# Mutating an antibody Fv against a Toprim domain-containing protein

Our target was a bacterial Toprim domain-containing protein: MDGERIVIVEGITDKRKIKKILAEDIEIICTHGTLGIERMEELILDYNLDERRVYILVDEDDSGYKLRKQLTAELPHAVHIYIDKAFREVAATPEPELARALLNRHFKVKSIYLI

We started from this Fv, numbered sequentially along each chain: VH: QVQLTESGPGLVAPSQSLSITCTVSGFSVKYARFHWVRQPPGKGLEWLVVITSNDQIFYNSALKSRLSISKDNSKSQVFLKMNSLQTDDTAMYYCARTQKEDYWGQGTTLTVSS VL: DIELTQSPATLSVTPGDSVSLSCRASQSVRRRFHWYQQKSHESPRLLIKYVSILESGIPSRFSGSGSGTDFTLSINSVETEDFGMYFCQQRKRYPYTFGGGTKLEIK

In silico complex, binder last:
Amino acid sequence: MDGERIVIVEGITDKRKIKKILAEDIEIICTHGTLGIERMEELILDYNLDERRVYILVDEDDSGYKLRKQLTAELPHAVHIYIDKAFREVAATPEPELARALLNRHFKVKSIYLI
Amino acid sequence: QVQLTESGPGLVAPSQSLSITCTVSGFSVKYARFHWVRQPPGKGLEWLVVITSNDQIFYNSALKSRLSISKDNSKSQVFLKMNSLQTDDTAMYYCARTQKEDYWGQGTTLTVSS
Amino acid sequence: DIELTQSPATLSVTPGDSVSLSCRASQSVRRRFHWYQQKSHESPRLLIKYVSILESGIPSRFSGSGSGTDFTLSINSVETEDFGMYFCQQRKRYPYTFGGGTKLEIK
Repeated sequence: MDGERIVIVEGITDKRKIKKILAEDIEIICTHGTLGIERMEELILDYNLDERRVYILVDEDDSGYKLRKQLTAELPHAVHIYIDKAFREVAATPEPELARALLNRHFKVKSIYLI
Repeated sequence: QVQLTESGPGLVAPSQSLSITCTVSGFSVKYARFHWVRQPPGKGLEWLVVITSNDQIFYNSALKSRLSISKDNSKSQVFLKMNSLQTDDTAMYYCARTQKEDYWGQGTTLTVSS
Repeated sequence: DIELTQSPATLSVTPGDSVSLSCRASQSVRRRFHWYQQKSHESPRLLIKYVSILESGIPSRFSGSGSGTDFTLSINSVETEDFGMYFCQQRKRYPYTFGGGTKLEIK
């Protein structure tokens, strides 16, 4: 459990896309949008987010900016993964672009997505 | 079985620098989260610094300019360094891991005296 | 920095008594709040994490409650091994901070 990585995304479509690209088994959790205080505290406790290697990968739109700000305030140790703003959404980001963003954070990605 | 053991110089003169080592057994230090905490004689606990599982470092605000923390994964060690020691730096120094379970070393005493 | 104020400073009790220790935060720490015990000549030991969750191996006579700024550690029927120092800690915001401690001593 020590040092186990976890990725936080907004929705199930994002999770599925990232799982398809990854060449390793990584725990991915969905917030399903911005979080109320009680839900944030539940996630922190249930997934041990204060102590784990946390990565934030959310959309580059208004809801994504709000969620990233919330998560940053609660989890200052989290590492941020950004998509190109031109695509706005993780789910709309081309697989090679998303694979490169993950690779830059030292995740293993399937070679078919590296152009 | 997890064990943390602090070792340090014991006695140092004012204005000198401190280096304290936390030696770890029973788990890898590479992705673990480590704190340093001190306790002056007869007083409470003072949190000093953390190195997180992603190697980010957060410092006690008042001591930030004098502290550094590092680790050596191959030796299973975490280091605390403190500059410009004064007599009020006299304390027991603990290393602690706060992952799923909370582990503390036994502490090592530092006395700053001429 | 978030200040934690513990009260009382000292609590003198007879084994078998039930006691409560108070800790107040200068601003909300929500539930990122923990209790430590430190017996004489020992390292601190985590008792309760996230306000109310007992650490593994901690007797059920210990309990925690509260939220936001006001927190309580309760010991139901104090035993002789419970005497020592008790510290609260917040982990909501860096720098992490401890309270000044409550000494639980035999009457």

All structures were computed rather than measured, as was every verdict on whether a mutation strengthened, weakened or preserved binding.

## Heavy-chain R33F and light-chain Y50H

Heavy-chain R33F with light-chain Y50H seemed to help predicted binding. In CDR-H1, Arg33 had formed a salt bridge with target Glu51 and a hydrogen bond to the Asp50 backbone. Phe33 instead lay against Glu51 and His77, while light-chain Lys49 picked up a bridge to Glu51. In CDR-L2, His50 kept the tyrosine's contact with target Leu45 but lost its hydrogen bond to Asp50.

Aromatic packing may have repaid the lost polar bonds, though we could not credit either mutation alone. This variant became the baseline.

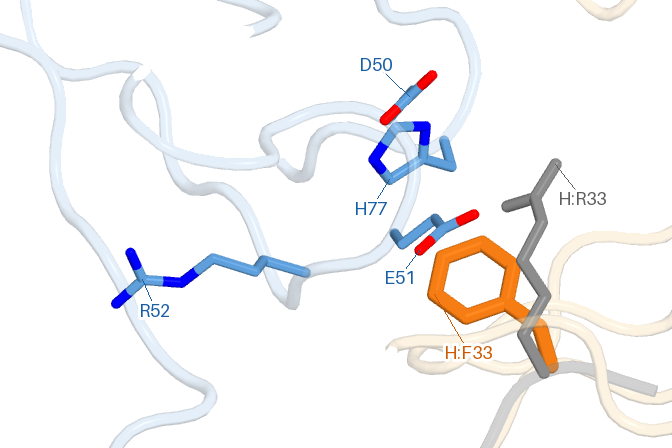
Heavy-chain R33F near target Asp50, Glu51, Arg52 and His77, with the old side chain gray, the new one orange and target residues blue. Each close-up shows one of several predicted models, with close polar atoms joined by dashes; the text follows the consensus of the predictions, so the two can differ.

## Light-chain E55M

With light-chain E55M, the modelled hold on the target was essentially unchanged. Neither glutamate nor methionine at this CDR-L2 position made steady contact, which probably explains the indifference. Light-chain His50 gained a hydrogen bond to target Asp50 without evident benefit, and we kept the baseline.

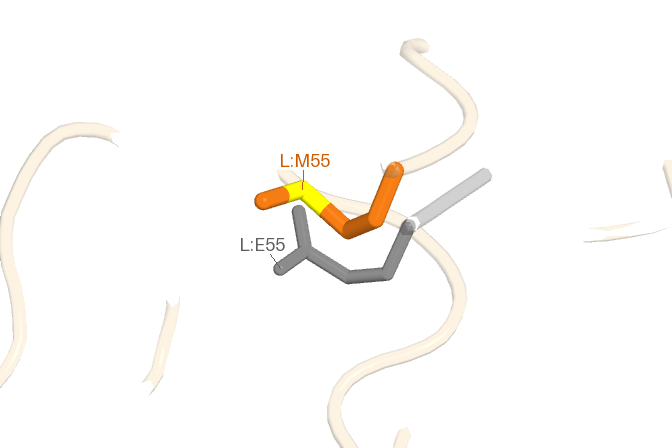
Light-chain E55M, with no target residue close enough to draw.

## Heavy-chain Y31L and F33L

Against the baseline, heavy-chain Y31L and F33L lowered predicted affinity. Tyr31 had rested on target Arg53, and Phe33 on Glu51 and His77. The leucines only grazed the surface, Leu31 near Glu4 and Arg53, and Leu33 near Asp50 and Glu51. New polar contacts, including a hydrogen bond from heavy-chain Ser53 to target Arg53, did not make up the difference. Leucine may simply have covered too little surface, and neither mutation was kept.

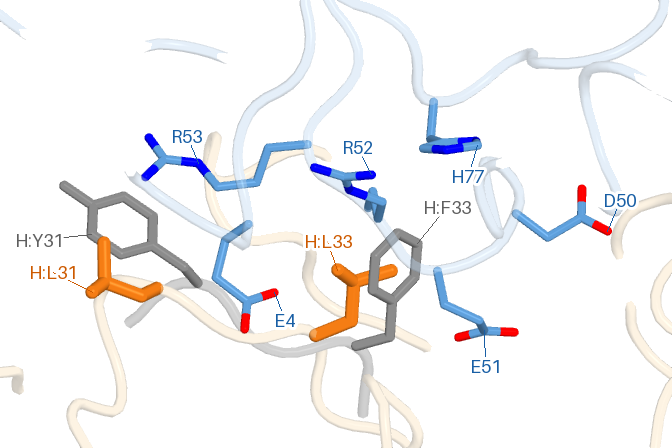
Heavy-chain Y31L and F33L beside target Glu4, Asp50, Glu51, Arg52, Arg53 and His77.

## Heavy-chain F33T and light-chain R31L

The variant carrying heavy-chain F33T and light-chain R31L underperformed the baseline in the predictions. Small, polar Thr33 made no lasting contact where the ring had met target Glu51 and His77. In CDR-L1, Leu31 retained the backbone hydrogen bond to target Glu41 but lost the arginine's packing against Glu41 and Leu45. Either loss of packing could have been responsible, and we left both mutations behind.

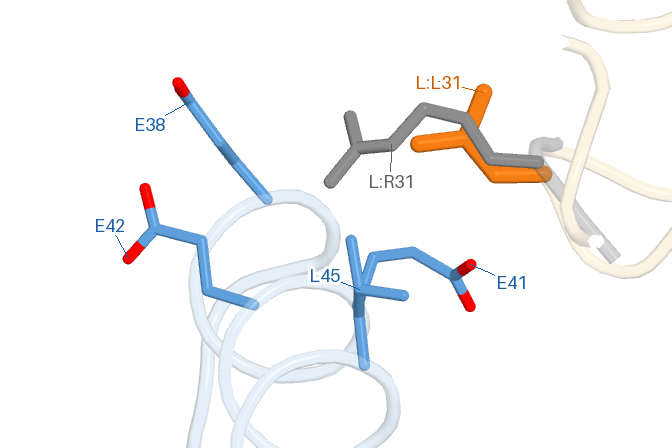
Light-chain R31L beside target Glu38, Glu41, Glu42 and Leu45.

## Heavy-chain N54E and light-chain H50M

Heavy-chain N54E with light-chain H50M seemed not to matter for computed binding. In CDR-H2, Glu54 preserved the asparagine's contact with target Val79, adding a salt bridge to Arg53 and a hydrogen bond to Tyr55. Met50 leaned on target Leu45, as histidine had.

Why did the new bonds buy nothing? Charged groups pay a price for shedding water, and other contacts disappeared, including the bridge from light-chain Lys49 to target Glu51. Gains and losses may have cancelled, and the baseline stood.

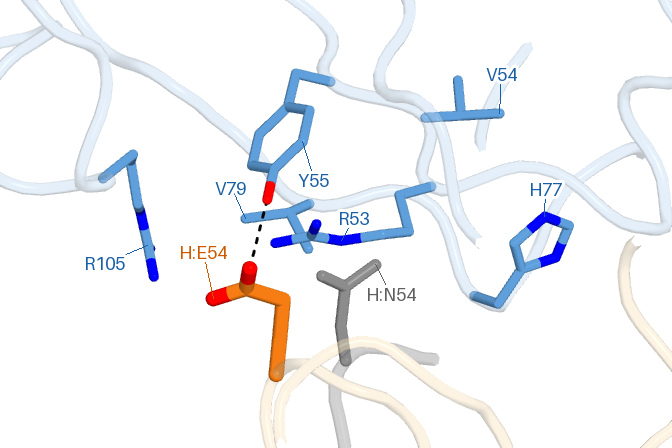
Heavy-chain N54E among target Arg53, Val54, Tyr55, His77, Val79 and Arg105.

## Heavy-chain Y31E and light-chain R30K

With heavy-chain Y31E and light-chain R30K, the predicted grip tightened. Glu31 gave up the tyrosine's packing on target Arg53 and merely brushed Glu4. In CDR-L1, Lys30 still touched target Glu41 and bridged to Glu74, but lost the arginine's contact with Ile37 and its bridge to Glu41.

The gains came from neighbors. The heavy-chain Lys30 backbone hydrogen-bonded to target Arg53, and heavy-chain Ser53 bonded to both Glu4 and Arg53. Removing the tyrosine may have let these loops settle differently. We carried both mutations forward.

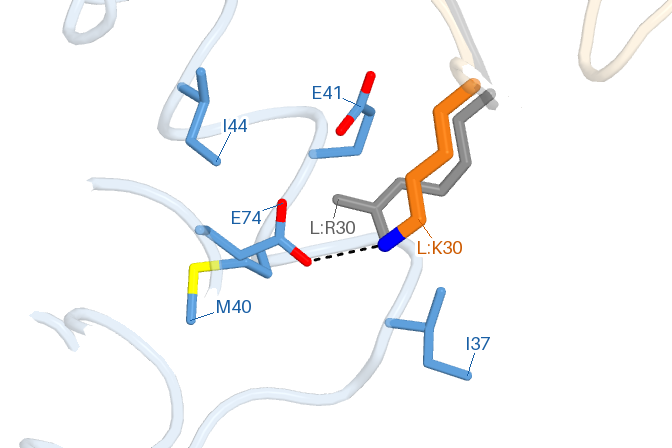
Light-chain R30K beside target Ile37, Met40, Glu41, Ile44 and Glu74.

## Light-chain K30H and R32Y

Light-chain K30H and R32Y sharply lowered predicted affinity, leaving no reliable binding pose. In the baseline, Lys30 had paired with target Glu74, while Arg32 had bridged Glu41, Asp50 and Glu74 and lain against Ile44. Tyrosine and a mostly neutral histidine would be poor partners for that acidic cluster, although without a pose this remained an inference. We discarded the pair.

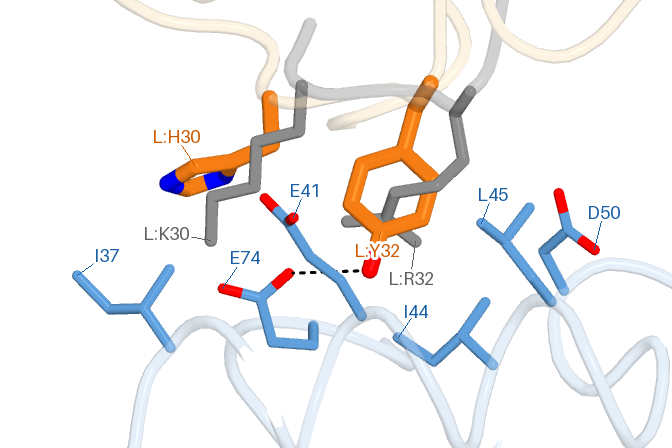
Light-chain K30H and R32Y with target Ile37, Glu41, Ile44, Leu45, Asp50 and Glu74.

## Heavy-chain F33Y

Heavy-chain F33Y fell far short of the computed baseline. Phe33 had nestled against target Glu51, Arg52 and His77. Tyr33 hydrogen-bonded to the Arg52 backbone and still touched His77, but lost the other packing. The bonds from heavy-chain Lys30 to target Arg53 and from heavy-chain Ser53 to target Glu4 also vanished. Accommodating a hydroxyl may have displaced the ring and its neighbors, so phenylalanine stayed.

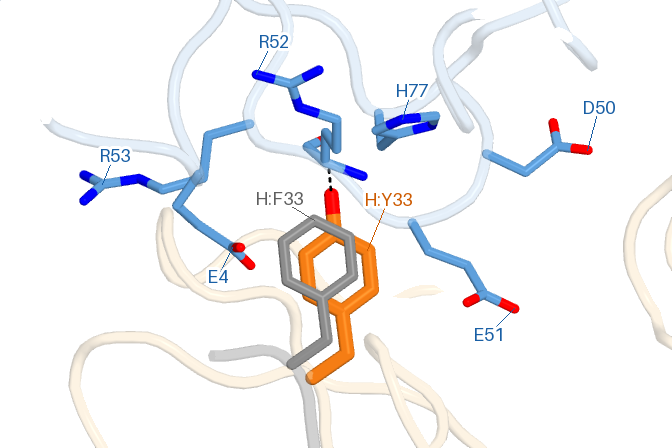
Heavy-chain F33Y among target Glu4, Asp50, Glu51, Arg52, Arg53 and His77.

## Heavy-chain E31Y

The reversion heavy-chain E31Y seemed to hurt predicted binding. Where glutamate had skimmed target Glu4, tyrosine again rested on Arg53, but the hydrogen bonds from heavy-chain Lys30 and Ser53 to the target were lost. This isolated position 31 and suggested that the ring's own contact was worth less than the bonds it displaced. We kept Glu31.

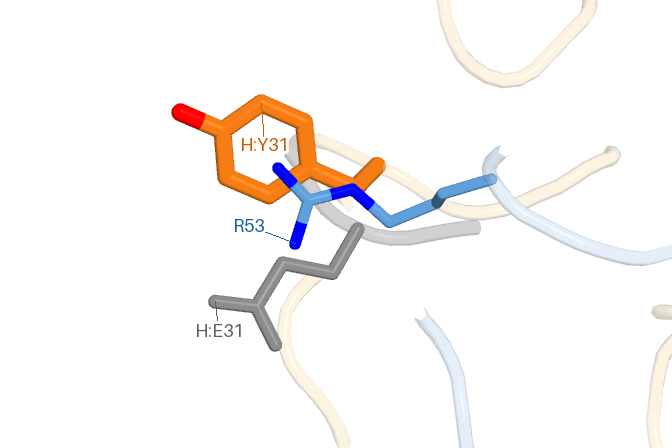
Heavy-chain E31Y beside target Arg53, with the old binder laid onto the new pose.

## Light-chain Y94R and Y96T

With light-chain Y94R and Y96T, the modelled hold loosened drastically, and no trustworthy pose emerged. In CDR-L3, Tyr94 had sat against target Pro76, while Tyr96 had only skirted Asp50 and Glu51. Aromatic rings pack well on proline, so losing that contact was a plausible cause, but the loop's shape might also have suffered. Both tyrosines stayed.

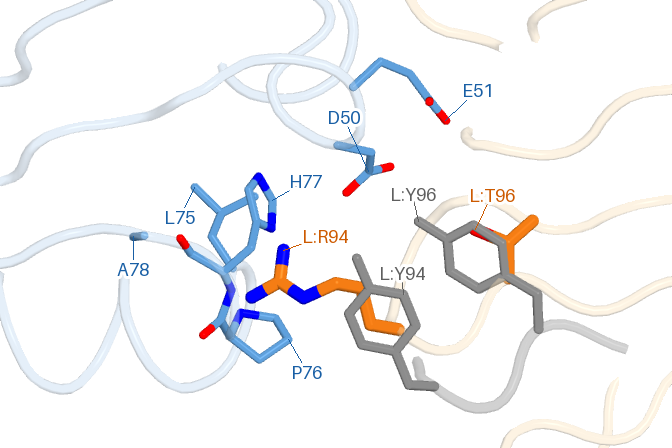
Light-chain Y94R and Y96T laid onto the earlier design's pose, near target Asp50, Glu51, Leu75, Pro76, His77 and Ala78.

## Heavy-chain N54A

Heavy-chain N54A raised predicted affinity above the baseline. Asn54 had been touching target Arg53 without hydrogen-bonding to it, and alanine preserved that touch. The neighboring heavy-chain Ser53 gained a backbone hydrogen bond to Arg53, and light-chain Arg91 now packed against target Glu51. Trimming an unpaired amide may have allowed a closer fit. This became our baseline.

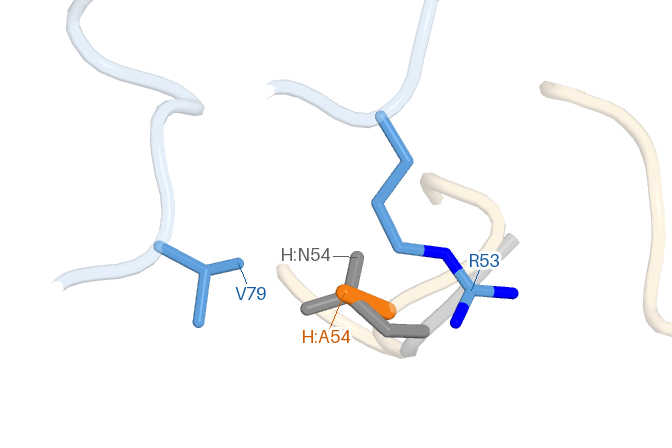
Heavy-chain N54A beside target Arg53 and Val79.

## Light-chain K30R

The reversion light-chain K30R roughly matched the baseline in predicted binding. Arginine kept the lysine's bridge to target Glu74 and recovered the Ile37 contact and Glu41 bridge. However, light-chain Lys92 lost its own bridge to Glu74. Either basic residue apparently served, which pointed to heavy-chain Y31E as the source of the earlier paired gain. Lys30 remained.

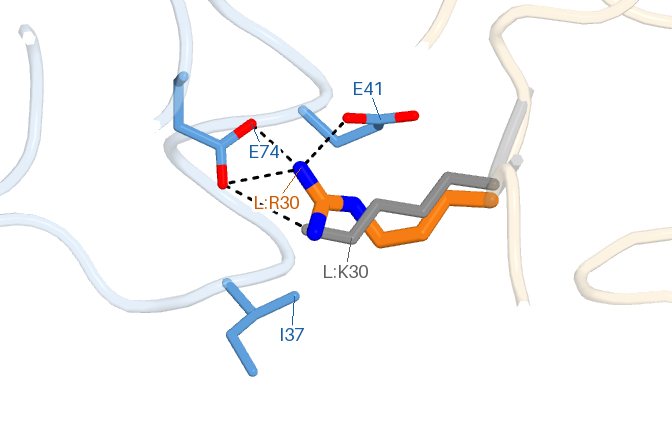
Light-chain K30R beside target Ile37, Glu41 and Glu74.

## Heavy-chain H35R and light-chain R32W

Heavy-chain H35R with light-chain R32W seemed to damage predicted binding severely, and the complex could not be placed with confidence. His35, in CDR-H1, had hardly reached target Glu51. Arg32 had bridged target Glu41, Asp50 and Glu74 while lying along Ile44 and Leu45. Tryptophan could not replace that charge, though a bulky Arg35 might have disrupted the fit too. We kept neither.

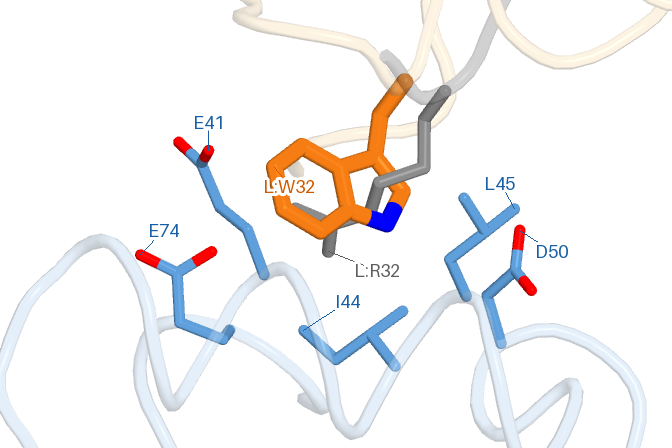
Light-chain R32W with target Glu41, Ile44, Leu45, Asp50 and Glu74.

## Light-chain R31M and R91S

With light-chain R31M and R91S, the computed hold weakened. Met31 preserved the backbone bond to target Glu41 and the contact with Leu45, and also packed on Glu41. In CDR-L3, Ser91 exchanged the arginine's packing and salt bridge with target Glu51 for a hydrogen bond to Asp50. Heavy-chain Thr98 lost its bond to Glu51 as well. That made position 91 the likelier cause, although both mutations removed positive charge facing an acidic surface. The baseline stood.

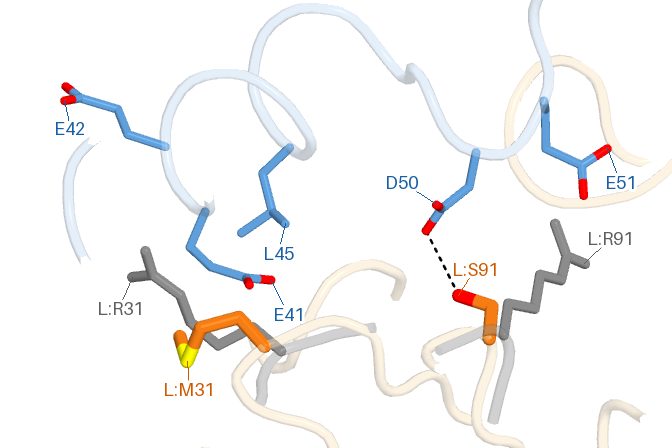
Light-chain R31M and R91S beside target Glu41, Glu42, Leu45, Asp50 and Glu51.

## Heavy-chain F33Y alongside Ala54

On the baseline containing Ala54, heavy-chain F33Y again lowered predicted affinity greatly. Tyrosine bonded to the target Arg52 backbone and packed on Arg52 and His77, but gave up phenylalanine's contacts with Glu51 and Arg53. This time the neighboring heavy-chain bonds survived, so their loss could not be the common explanation. A poorer fit of the ring seemed likelier, though the contacts did not fully explain so large a drop. Phe33 stayed.

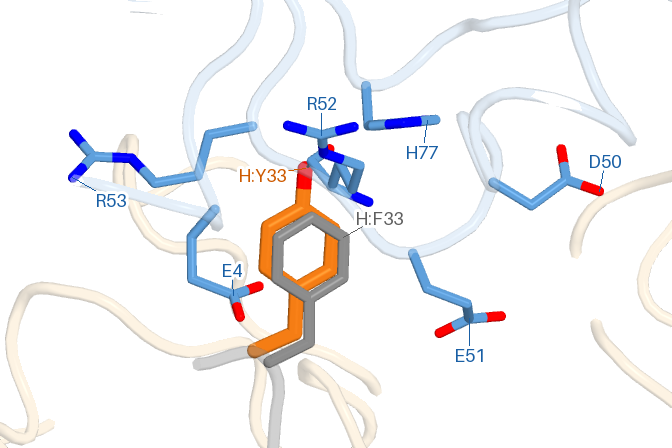
Heavy-chain F33Y with target Glu4, Asp50, Glu51, Arg52, Arg53 and His77.

## Heavy-chain E31K and light-chain Y96H

Heavy-chain E31K with light-chain Y96H came out level with the baseline in the predictions. Lys31 brushed target Glu4 as glutamate had, and His96 lost the tyrosine's faint contact with Asp50 and Glu51. The heavy-chain Lys30 bond to target Arg53 and the light-chain Lys92 bridge to Glu74 disappeared without evident cost. Tolerance of a charge reversal suggested that Glu31 had helped mainly by replacing tyrosine. We retained the baseline.

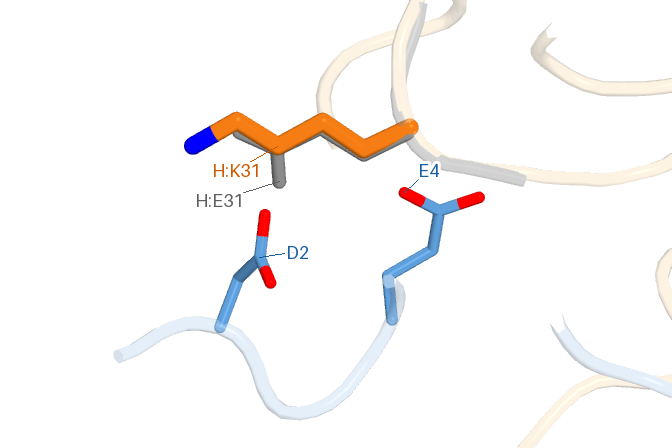
Heavy-chain E31K near target Asp2 and Glu4.

## The resulting design

The best design carried heavy-chain Y31E, R33F and N54A with light-chain R30K and Y50H. It was predicted to bind far better than the starting Fv, with a confidently modelled interface.

Its sequence was: VH: QVQLTESGPGLVAPSQSLSITCTVSGFSVKEAFFHWVRQPPGKGLEWLVVITSADQIFYNSALKSRLSISKDNSKSQVFLKMNSLQTDDTAMYYCARTQKEDYWGQGTTLTVSS VL: DIELTQSPATLSVTPGDSVSLSCRASQSVKRRFHWYQQKSHESPRLLIKHVSILESGIPSRFSGSGSGTDFTLSINSVETEDFGMYFCQQRKRYPYTFGGGTKLEIK

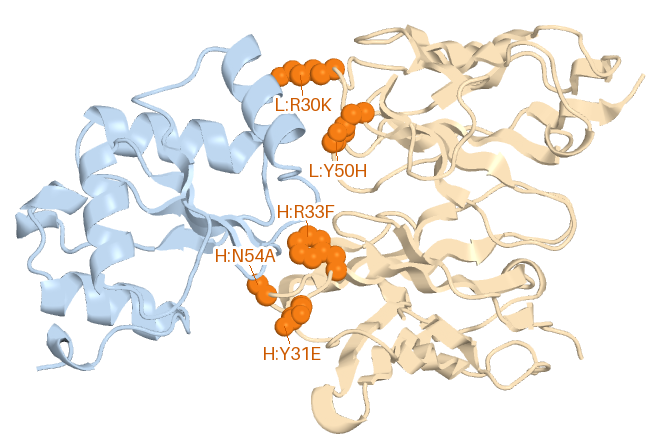
The whole final complex, with the target pale blue, the binder pale orange and side chains that differ from the start as orange spheres.

## What the target wanted from a binder

The predictions favored positive light-chain residues facing the target's acids: Arg32 among Glu41, Asp50 and Glu74, lysine or arginine at position 30 near Glu74, and Arg91 against Glu51. They also favored keeping light-chain Tyr94 on target Pro76, while light-chain Arg31 and His50 covered Leu45. This evidence came mostly from paired mutations, so individual contributions remained uncertain.

On the heavy chain, they favored phenylalanine at position 33, against target Glu51, Arg52, Arg53 and His77. Small Ala54 and a flexible polar residue of either charge at position 31 suited the region around target Arg53, where heavy-chain Ser53 supplied hydrogen bonds.

The clearest things to avoid were tyrosine at heavy-chain positions 31 and 33. Variants with leucine or threonine at heavy-chain 33, an aromatic residue at light-chain 32 or serine at light-chain 91 also fared worse. Across this surface, the predictions gave little reward for a new polar bond when it came at the expense of existing packing.